# Recognition of the RusA endonuclease by a nanobody

Target, endodeoxyribonuclease RusA from Leptospirillum ferriphilum: MIRFFVAGTPIPKGRPRMTRTGHAYTPQKTRTYESKLAFFGSREMTGKPPLECPLQVDLMVVLPIPESWSRKKKAEALACKILPTGRKDLDNFVKILDGLNGIVWKDDGQICALSARKVYGEIPGLHIVIEEYLS

Starting nanobody: QVQLVQSGGGLVQAGGSLRLSCAASVRLSRMLSIGWYRQAPGKQRELVADIINNVFTYYADSGKGRFTISRDNAKNTVYLQMNRLKPEDTAVYYCHADVFLDTYEEAWGQGTQVTVSS

A model of the two together, with the target as the first chain:
């Protein structure tokens, strides 16, 4: 089992954009967050090679509670009575896991089971749990 | 510094139940994770159950369906209810927390012996 946390408000994977000359690029914010994910994933491997077995992955996206919310509303968010339903789609956060290719696993095609959720919390970031998928 | 104070444990016959408690010195919502590890003689310490971001519960296969992790946020306390205990569950049980204040911190409880007689 491999588990780690990436601190900082998660940034969902952005679409590639085009330069004036037609070259595709990934927006800077997306590249930075994926690089942070890769760094923490590599550190957790402690020099071990990428996993090659079938995997199950659990992802928790923790978003910051808006500072403007009342004390009561903040408490409800912490209790998961209020969930983040804004424009930051969960599937775009899942795409950030591509940053672990060649680091934690050889290829994300190894992911045979995936659970993901988006919640509020006091400490924004990504919680990632990776296990061998046993049938 | 996060401090974890354990209580519970002891000797029980196979098929019996025990409840472990772990009181934390900070709010559970400030934890990245808090849960339970165990170490049997001659074995490596292993995860038993965990609560991530005070919301998501995770169970290792060895106790799945028999063990329940829960929390009381008002008391900053996490519990492990262990049912249908087997001799194989005999170990020292440790409360463990990961915390991010200004830096990543890790805290361990003092440990409590659980002994399951056949």
């Amino acid at each position: 089992m491999i588990r780690f946390f990436v601190a900082g408000t998660p940034i969902p994977k952005g679409r590639p954009r085009m330069t004036r000359t037609g070259h595709a690029y990934t927006p800077q914010k997306t590249r930075t967050y994926e690089s942070k994910l890769a760094f923490f994933g590599s550190r957790e491997m402690t020099g071990k090679p990428p996993l090659e077995c079938p995997l199950q992955v659990d992802l928790m996206v923790v978003l910051p509670i808006p500072e403007s919310w009342s004390r009561k509303k903040k408490a409800e968010a912490l209790a998961c009575k209020i969930l983040p339903t804004g424009r930051k789609d969960l599937d775009n956060f899942v795409k950030i896991l591509d940053g672990l290719n060649g680091i934690v696993w050889k290829d994300d095609g190894q992911i045979c089971a995936l659970s993901a959720r988006k919640v509020y919390g006091e400490i924004p970031g990504l919680h990632i749990v990776i296990e061998e998928y046993l049938s | 510094q996060v401090q974890l104070v354990q209580s519970g444990g002891g000797l029980v016959q196979a098929g019996g139940s025990l409840r472990l408690s772990c009181a934390a010195s900070v709010r559970l919502s400030r934890m990245l994770s808090i849960g339970w590890y165990r170490q049997a003689p001659g074995k490596q310490r292993e995860l038993v159950a965990d609560i991530i971001n005070n919301v998501f519960t995770y169970y290792a296969d060895s106790g799945k369906g028999r063990f329940t992790i829960s929390r009381d946020n008002a008391k900053n306390t996490v519990y492990l209810q262990m049912n249908r205990l087997k001799p194989e569950d005999t170990a020292v049980y440790y409360c463990h927390a990961d915390v991010f204040l200004d830096t990543y911190e890790e805290a361990w409880g003092q440990g409590t012996q659980v002994t399951v007689s056949s």

The site lay on a face of RusA strands bearing Arg3, Phe5, Ala7, Met60, Arg117 and His127, bordered by the loop residues Glu122 and Ile123. The nanobody's CDR1 met that loop, CDR2 lay across the strands, and CDR3 reached Ala7 and Ile123.

All structures and binding outcomes here were predicted by computer, not measured. Numbering runs sequentially along each chain and follows no antibody scheme. Every mutation was in the nanobody, and each variant was built from and compared with the reference, the best design up to that point.

## The strand face and its margins

The first variant combined Phe56→Gly and Phe100→Tyr. Phe56 had rested on target Met60 and Arg117, and Phe100 on target Ala7 and Ile123. The predicted outcome was essentially no change in affinity, so the starting design remained the reference. Gly56 only grazed its partners, and Tyr100 kept Ile123 alone. The contacts did not explain why losing a whole ring cost so little.

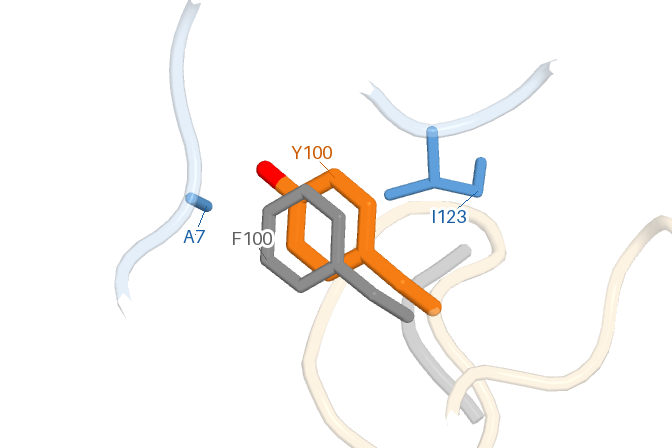
Phe100→Tyr near target Ala7 and Ile123, with the old side chain gray, the new one orange and target residues blue. In every panel, a dashed line is a polar contact in that particular model; a bond that most other predictions lack is treated as absent in the text.

Ile52→Leu was paired with Tyr58→Leu. Ile52 had contacted target Met60 and His127, while Tyr58 had touched target Met1 and hydrogen-bonded to Glu131. In this variant, modelled recognition of the target was better, and it became the reference. Leu52 lay against target His127, Leu58 against Met1 and Val129, and nanobody Ser29 now reached target Leu78. A compact hydrocarbon may have suited the nonpolar Met1 and Val129 patch, although neither mutation could be credited alone.

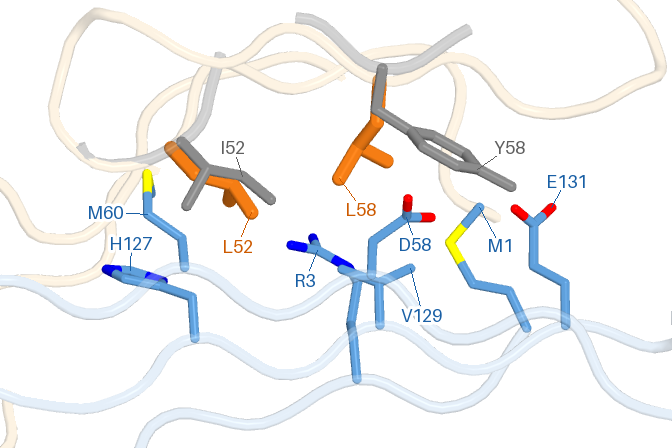
Tyr58→Leu and Ile52→Leu among target Met1, Met60, His127, Val129 and Glu131.

Ser29→Ala and Asp50→Glu altered two polar contacts. Ser29 had hydrogen-bonded to target Glu122 and touched Leu78, and Asp50 had formed a salt bridge with target Arg3. Predicted affinity diminished versus the reference. Glu50 preserved the salt bridge, but Ala29 scarcely met Glu122. The missing hydroxyl was a plausible cause, though the longer acid may also have fitted less well.

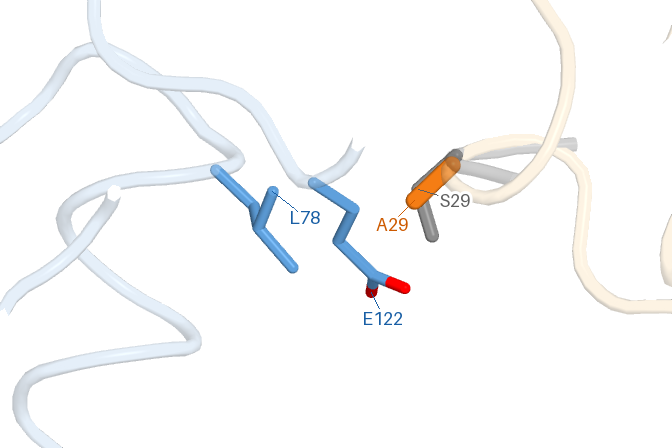
Ser29→Ala beside target Leu78 and Glu122.

The next variant carried Leu52→Ile and Phe56→Gly. In the reference, Leu52 leaned on target His127, and Phe56 covered target Asp58, Met60 and Arg117. The predicted outcome was a large loss of affinity, and no reliable binding arrangement emerged. Ile52 and Gly56 had coexisted harmlessly in the first variant, which had tyrosines at 58 and 100, so their tolerance apparently depended on the surrounding residues.

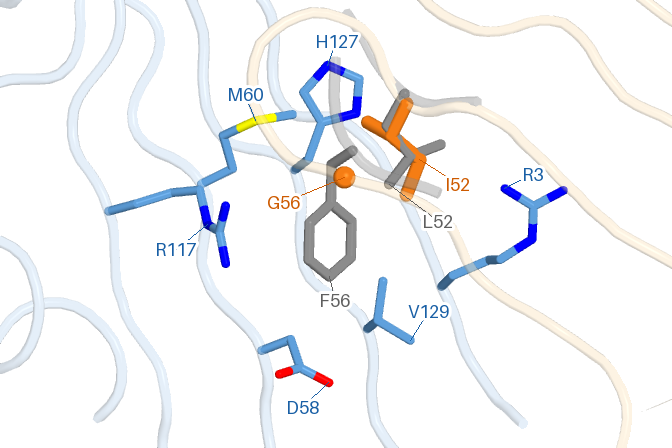
Leu52→Ile and Phe56→Gly, laid onto the reference's pose, near target Asp58, Met60, Arg117 and His127.

## Around Phe5, Ile123 and His127

Leu32→Phe was joined by Tyr59→Arg. Leu32 had sat against target Phe5 and Ile123, whereas Tyr59 only brushed target Met1. Recognition was predicted to be poorer. Phe32 retained only Ile123, and Arg59 stayed peripheral. Nanobody Asp98 gained a salt bridge to target Arg3, but Ser29 lost target Leu78 and Leu47 lost target Met1. The larger ring may have shifted the nanobody on the site.

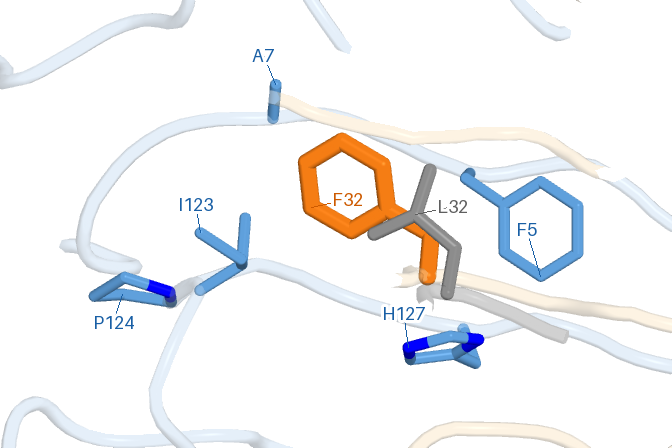
Leu32→Phe among target Phe5, Ala7, Ile123 and His127.

Leu32→Phe was then combined with Phe100→Trp, enlarging the two side chains that met target Ile123. Leu32 had also touched target Phe5, and Phe100 target Ala7. Computed affinity fell below that of the reference. Both new rings kept those partners, and Phe32 added target His127. The Asp98 salt bridge and the Ser29 and Leu47 losses all recurred, which pointed to the shared Phe32 as the source of the rearrangement.

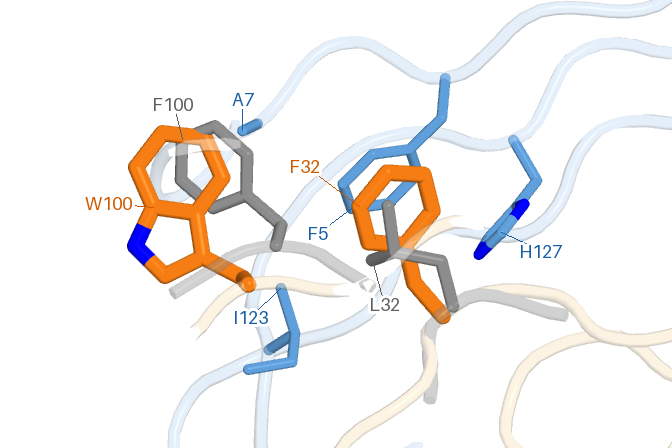
Leu32→Phe and Phe100→Trp against target Phe5, Ala7, Ile123 and His127.

Ser29→Met and Leu52→Gln replaced the residue that bonded to target Glu122 and touched Leu78, and the one resting on target His127. The predicted outcome was a severe loss of affinity, with no dependable placement of the nanobody. Methionine could not supply serine's hydrogen bond, and glutamine put a polar amide where hydrocarbon had been. Either could have been responsible.

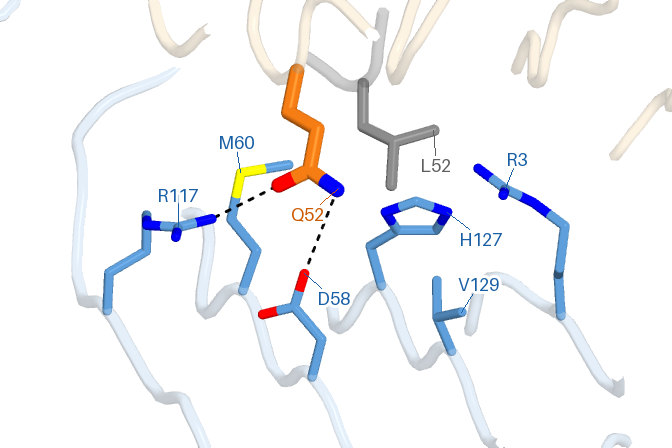
Leu52→Gln near target Arg3, Met60, His127 and Val129.

Asn53→Ser came with Phe100→Leu. Asn53 had contacted target Met60 and Val62 and hydrogen-bonded to the backbone of target Tyr120, while Phe100 had spanned target Ala7 and Ile123. Modelled recognition was better, and this variant became the reference. Ser53 hydrogen-bonded to target His127, and Leu100 kept Ile123. Nanobody Leu52 gained target Met60 and Phe56 gained target Val119, although Ser29 left target Leu78. The smaller side chains may have let CDR2 settle more closely, but their contributions were not separated.

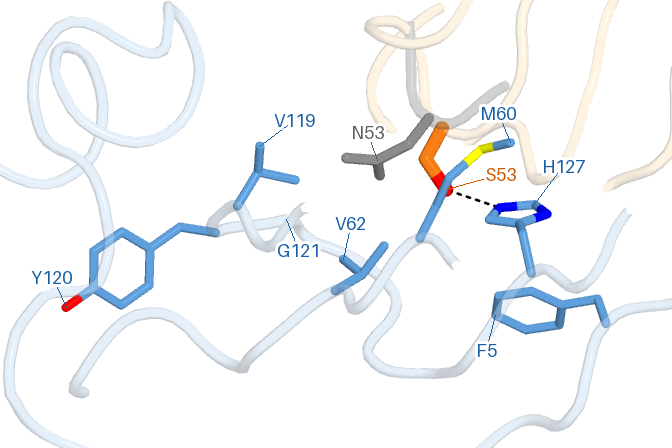
Asn53→Ser among target Met60, Val62, Tyr120 and His127.

Leu52→Arg and Ser53→Gly changed neighbouring residues. Leu52 had lain on target Met60 and His127, and Ser53 had bonded to that histidine. Predicted affinity diminished relative to the reference. Arg52 still touched His127 but brought its positive charge close to target Arg3, and Gly53 made only glancing contact. Charge repulsion and the lost hydrogen bond probably outweighed small packing adjustments by nanobody Val55 and Phe56.

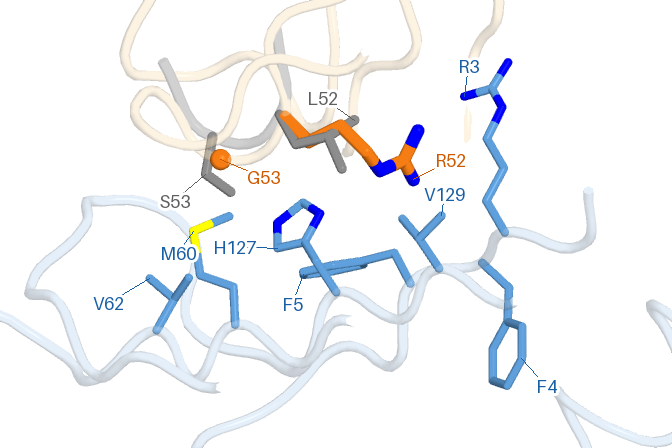
Leu52→Arg and Ser53→Gly near target Arg3, Met60 and His127.

## CDR3 and the exposed strands

Val99→Tyr was made alone, at a CDR3 position with no persistent target contact. The predicted outcome was a gain of affinity, and the variant became the reference. Tyr99 did not engage the target either. Instead, nanobody Tyr104 now lay against target Phe5 and hydrogen-bonded to the backbone of Phe5 and Ala7. The benefit was therefore probably indirect, arising from a loop shape that presented Tyr104 to the strand.

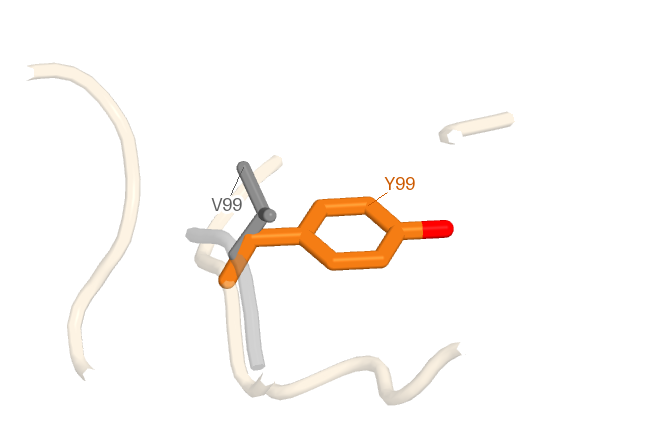
Val99→Tyr, with no target residue close enough to be drawn.

Phe56→Leu and Tyr104→Ser removed two aromatic rings. Phe56 had covered target Met60 and Arg117. Tyr104 had made its backbone hydrogen bonds and touched target Phe5 and Phe40. Recognition was predicted to be poorer. Leu56 held only Met60, and Ser104 had no lasting contact. Nanobody Val55 gained target Val119, while Leu47 lost target Arg3. Serine was presumably too short to replace tyrosine, and leucine lacked a flat face for the arginine.

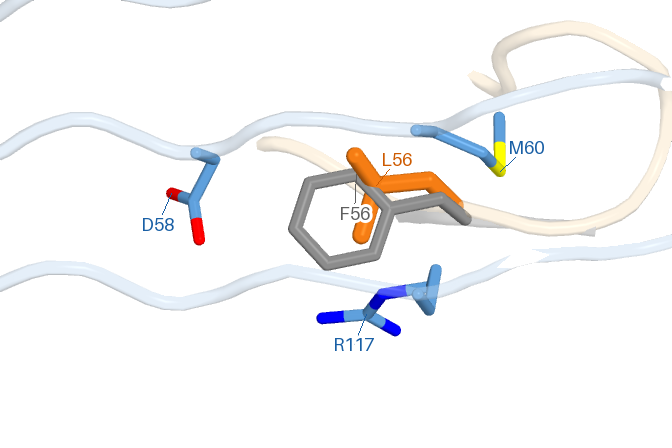
Phe56→Leu near target Asp58, Met60 and Arg117.

Arg30→Ser was coupled with Phe56→Gly. Arg30 had only skimmed target Glu122 and Ile123, whereas Phe56 lay on target Met60 and Arg117. Computed affinity dropped far below the reference, and the complex could not be modelled with confidence. Given how little Arg30 touched, the missing ring was the likelier cause, though its removal had been tolerated in the first variant and Arg30 may have contributed charge.

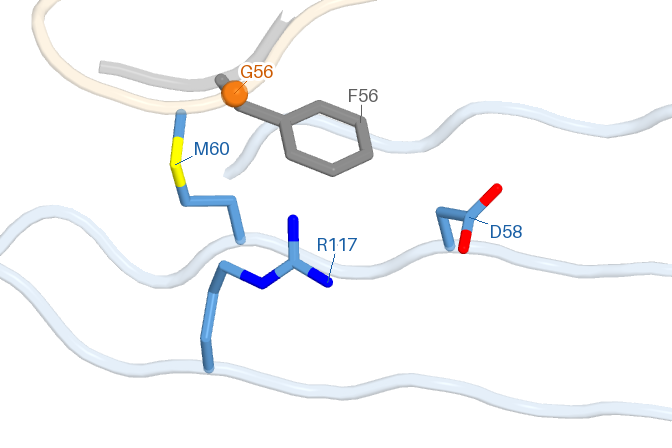
Phe56→Gly, laid onto the reference's pose, near target Asp58, Met60 and Arg117.

## From His127 to the Glu122 loop

Leu32→Phe and Leu52→Thr altered two partners of target His127. Leu32 had bonded to it through the backbone while contacting target Phe5 and Ile123, and Leu52 had rested against it. The predicted outcome was a large loss of affinity, without a trustworthy binding geometry. The drop exceeded those of the earlier Phe32 variants, suggesting that the shorter, more polar threonine added to the cost.

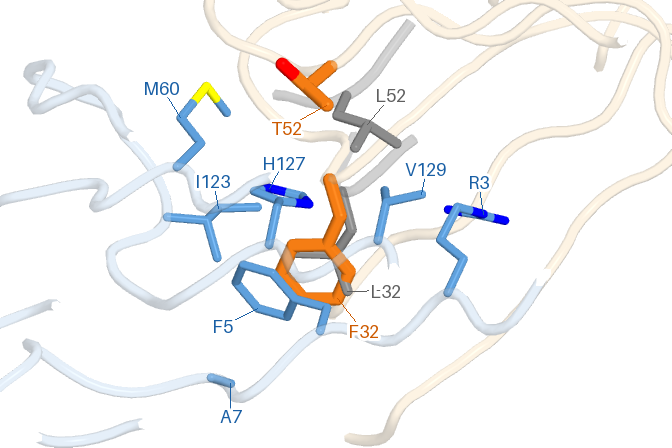
Leu32→Phe and Leu52→Thr among target Phe5, Met60, Ile123 and His127.

Arg27→Asn accompanied Leu52→Thr in another variant. Arg27 had formed a salt bridge with target Glu122, and Leu52 had touched target His127. Modelled recognition was far poorer, and the nanobody's position was again uncertain. Neutral asparagine could not sustain the ion pair, but its effect could not be distinguished from that of Thr52.

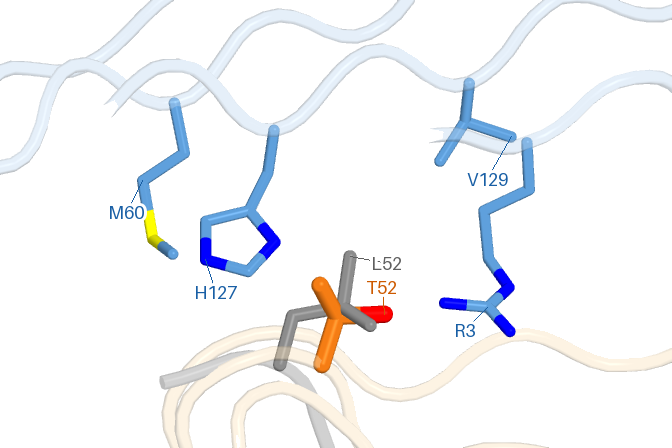
Leu52→Thr near target Arg3, Met60, His127 and Val129.

Arg27→Leu changed only the residue that paired with target Glu122. Predicted affinity diminished sharply versus the reference. Leu27 found no stable contact with the target. Because nothing else was mutated, this tied the loss to Arg27, most likely to its positive charge facing the carboxylate.

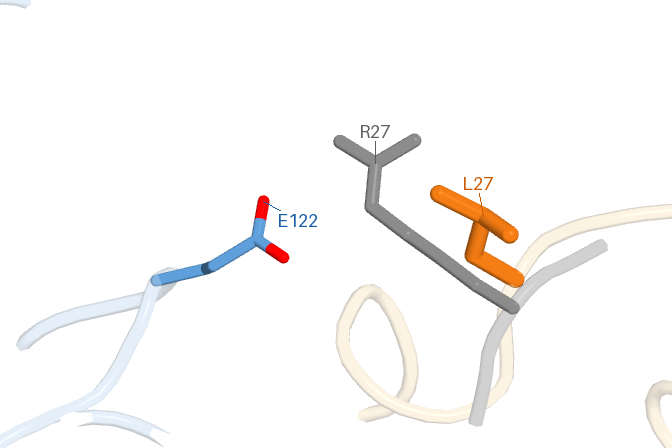
Arg27→Leu beside target Glu122.

Leu52→Thr was also tested with Phe56→Tyr. Leu52 had met target His127, and Phe56 target Met60 and Arg117. The predicted outcome was a large loss of affinity. Both replacements kept those partners, and Thr52 added Met60. However, nanobody Tyr37 lost its hydrogen bond to target Arg3, Leu47 lost contact with that arginine, and Ser53 lost its bond to target His127. All three Thr52 variants had fared very poorly, implicating threonine, although it was never tested alone.

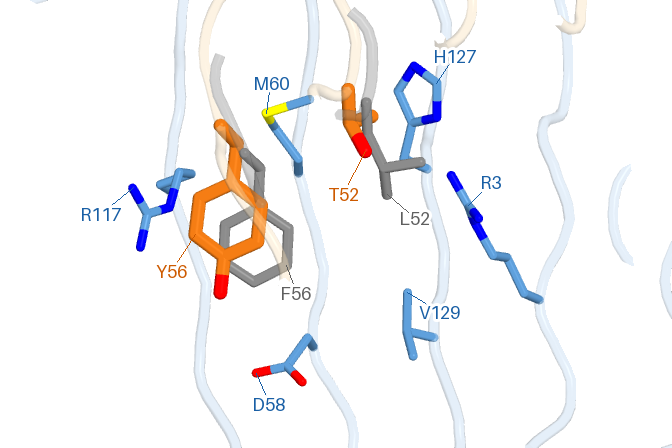
Phe56→Tyr and Leu52→Thr near target Arg3, Met60, Arg117 and His127.

## The assembled interface

The best design overall was the Val99→Tyr variant, which also carried Ile52→Leu, Asn53→Ser, Tyr58→Leu and Phe100→Leu. Its interface was modelled with confidence, and it was predicted to bind far better than the starting nanobody.

Final nanobody: QVQLVQSGGGLVQAGGSLRLSCAASVRLSRMLSIGWYRQAPGKQRELVADILSNVFTLYADSGKGRFTISRDNAKNTVYLQMNRLKPEDTAVYYCHADYLLDTYEEAWGQGTQVTVSS

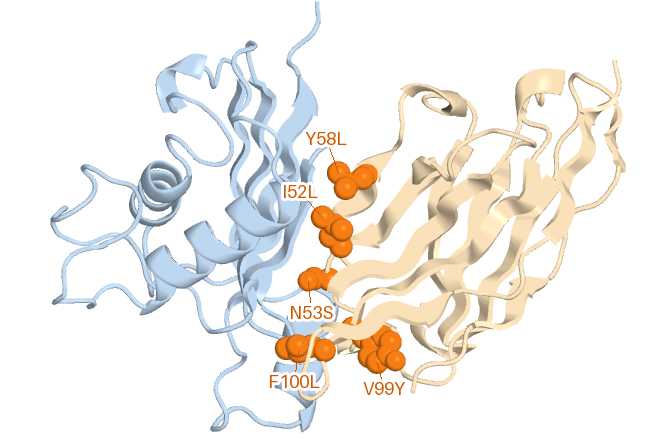
The final complex, with the target pale blue, the nanobody pale orange and side chains that differ from the start as orange spheres.

## What RusA asks of a binder

The predictions favored a nonpolar centre flanked by complementary charges. Target Glu122 called for nanobody Arg27, supported by the Ser29 hydroxyl. Target Arg3 was met by the Asp50 carboxylate and a hydrogen bond from Tyr37.

Between them, the favored nanobody residues were Leu32 on target Phe5 and Ile123, Leu52 and the small, polar Ser53 at target His127, Phe56 over target Met60 and Arg117, and Leu58 on target Met1 and Val129. In CDR3, they were Tyr104 along the target's Phe5 to Ala7 backbone and Tyr99, which appeared to position it.

The predictions argued most directly against giving up the arginine at 27. With less certainty, because these mutations came in pairs, they also disfavored extra bulk at 32, polar or positive residues at 52, removal of the hydroxyls at 29 and 53, and loss of the rings at 56 and 104.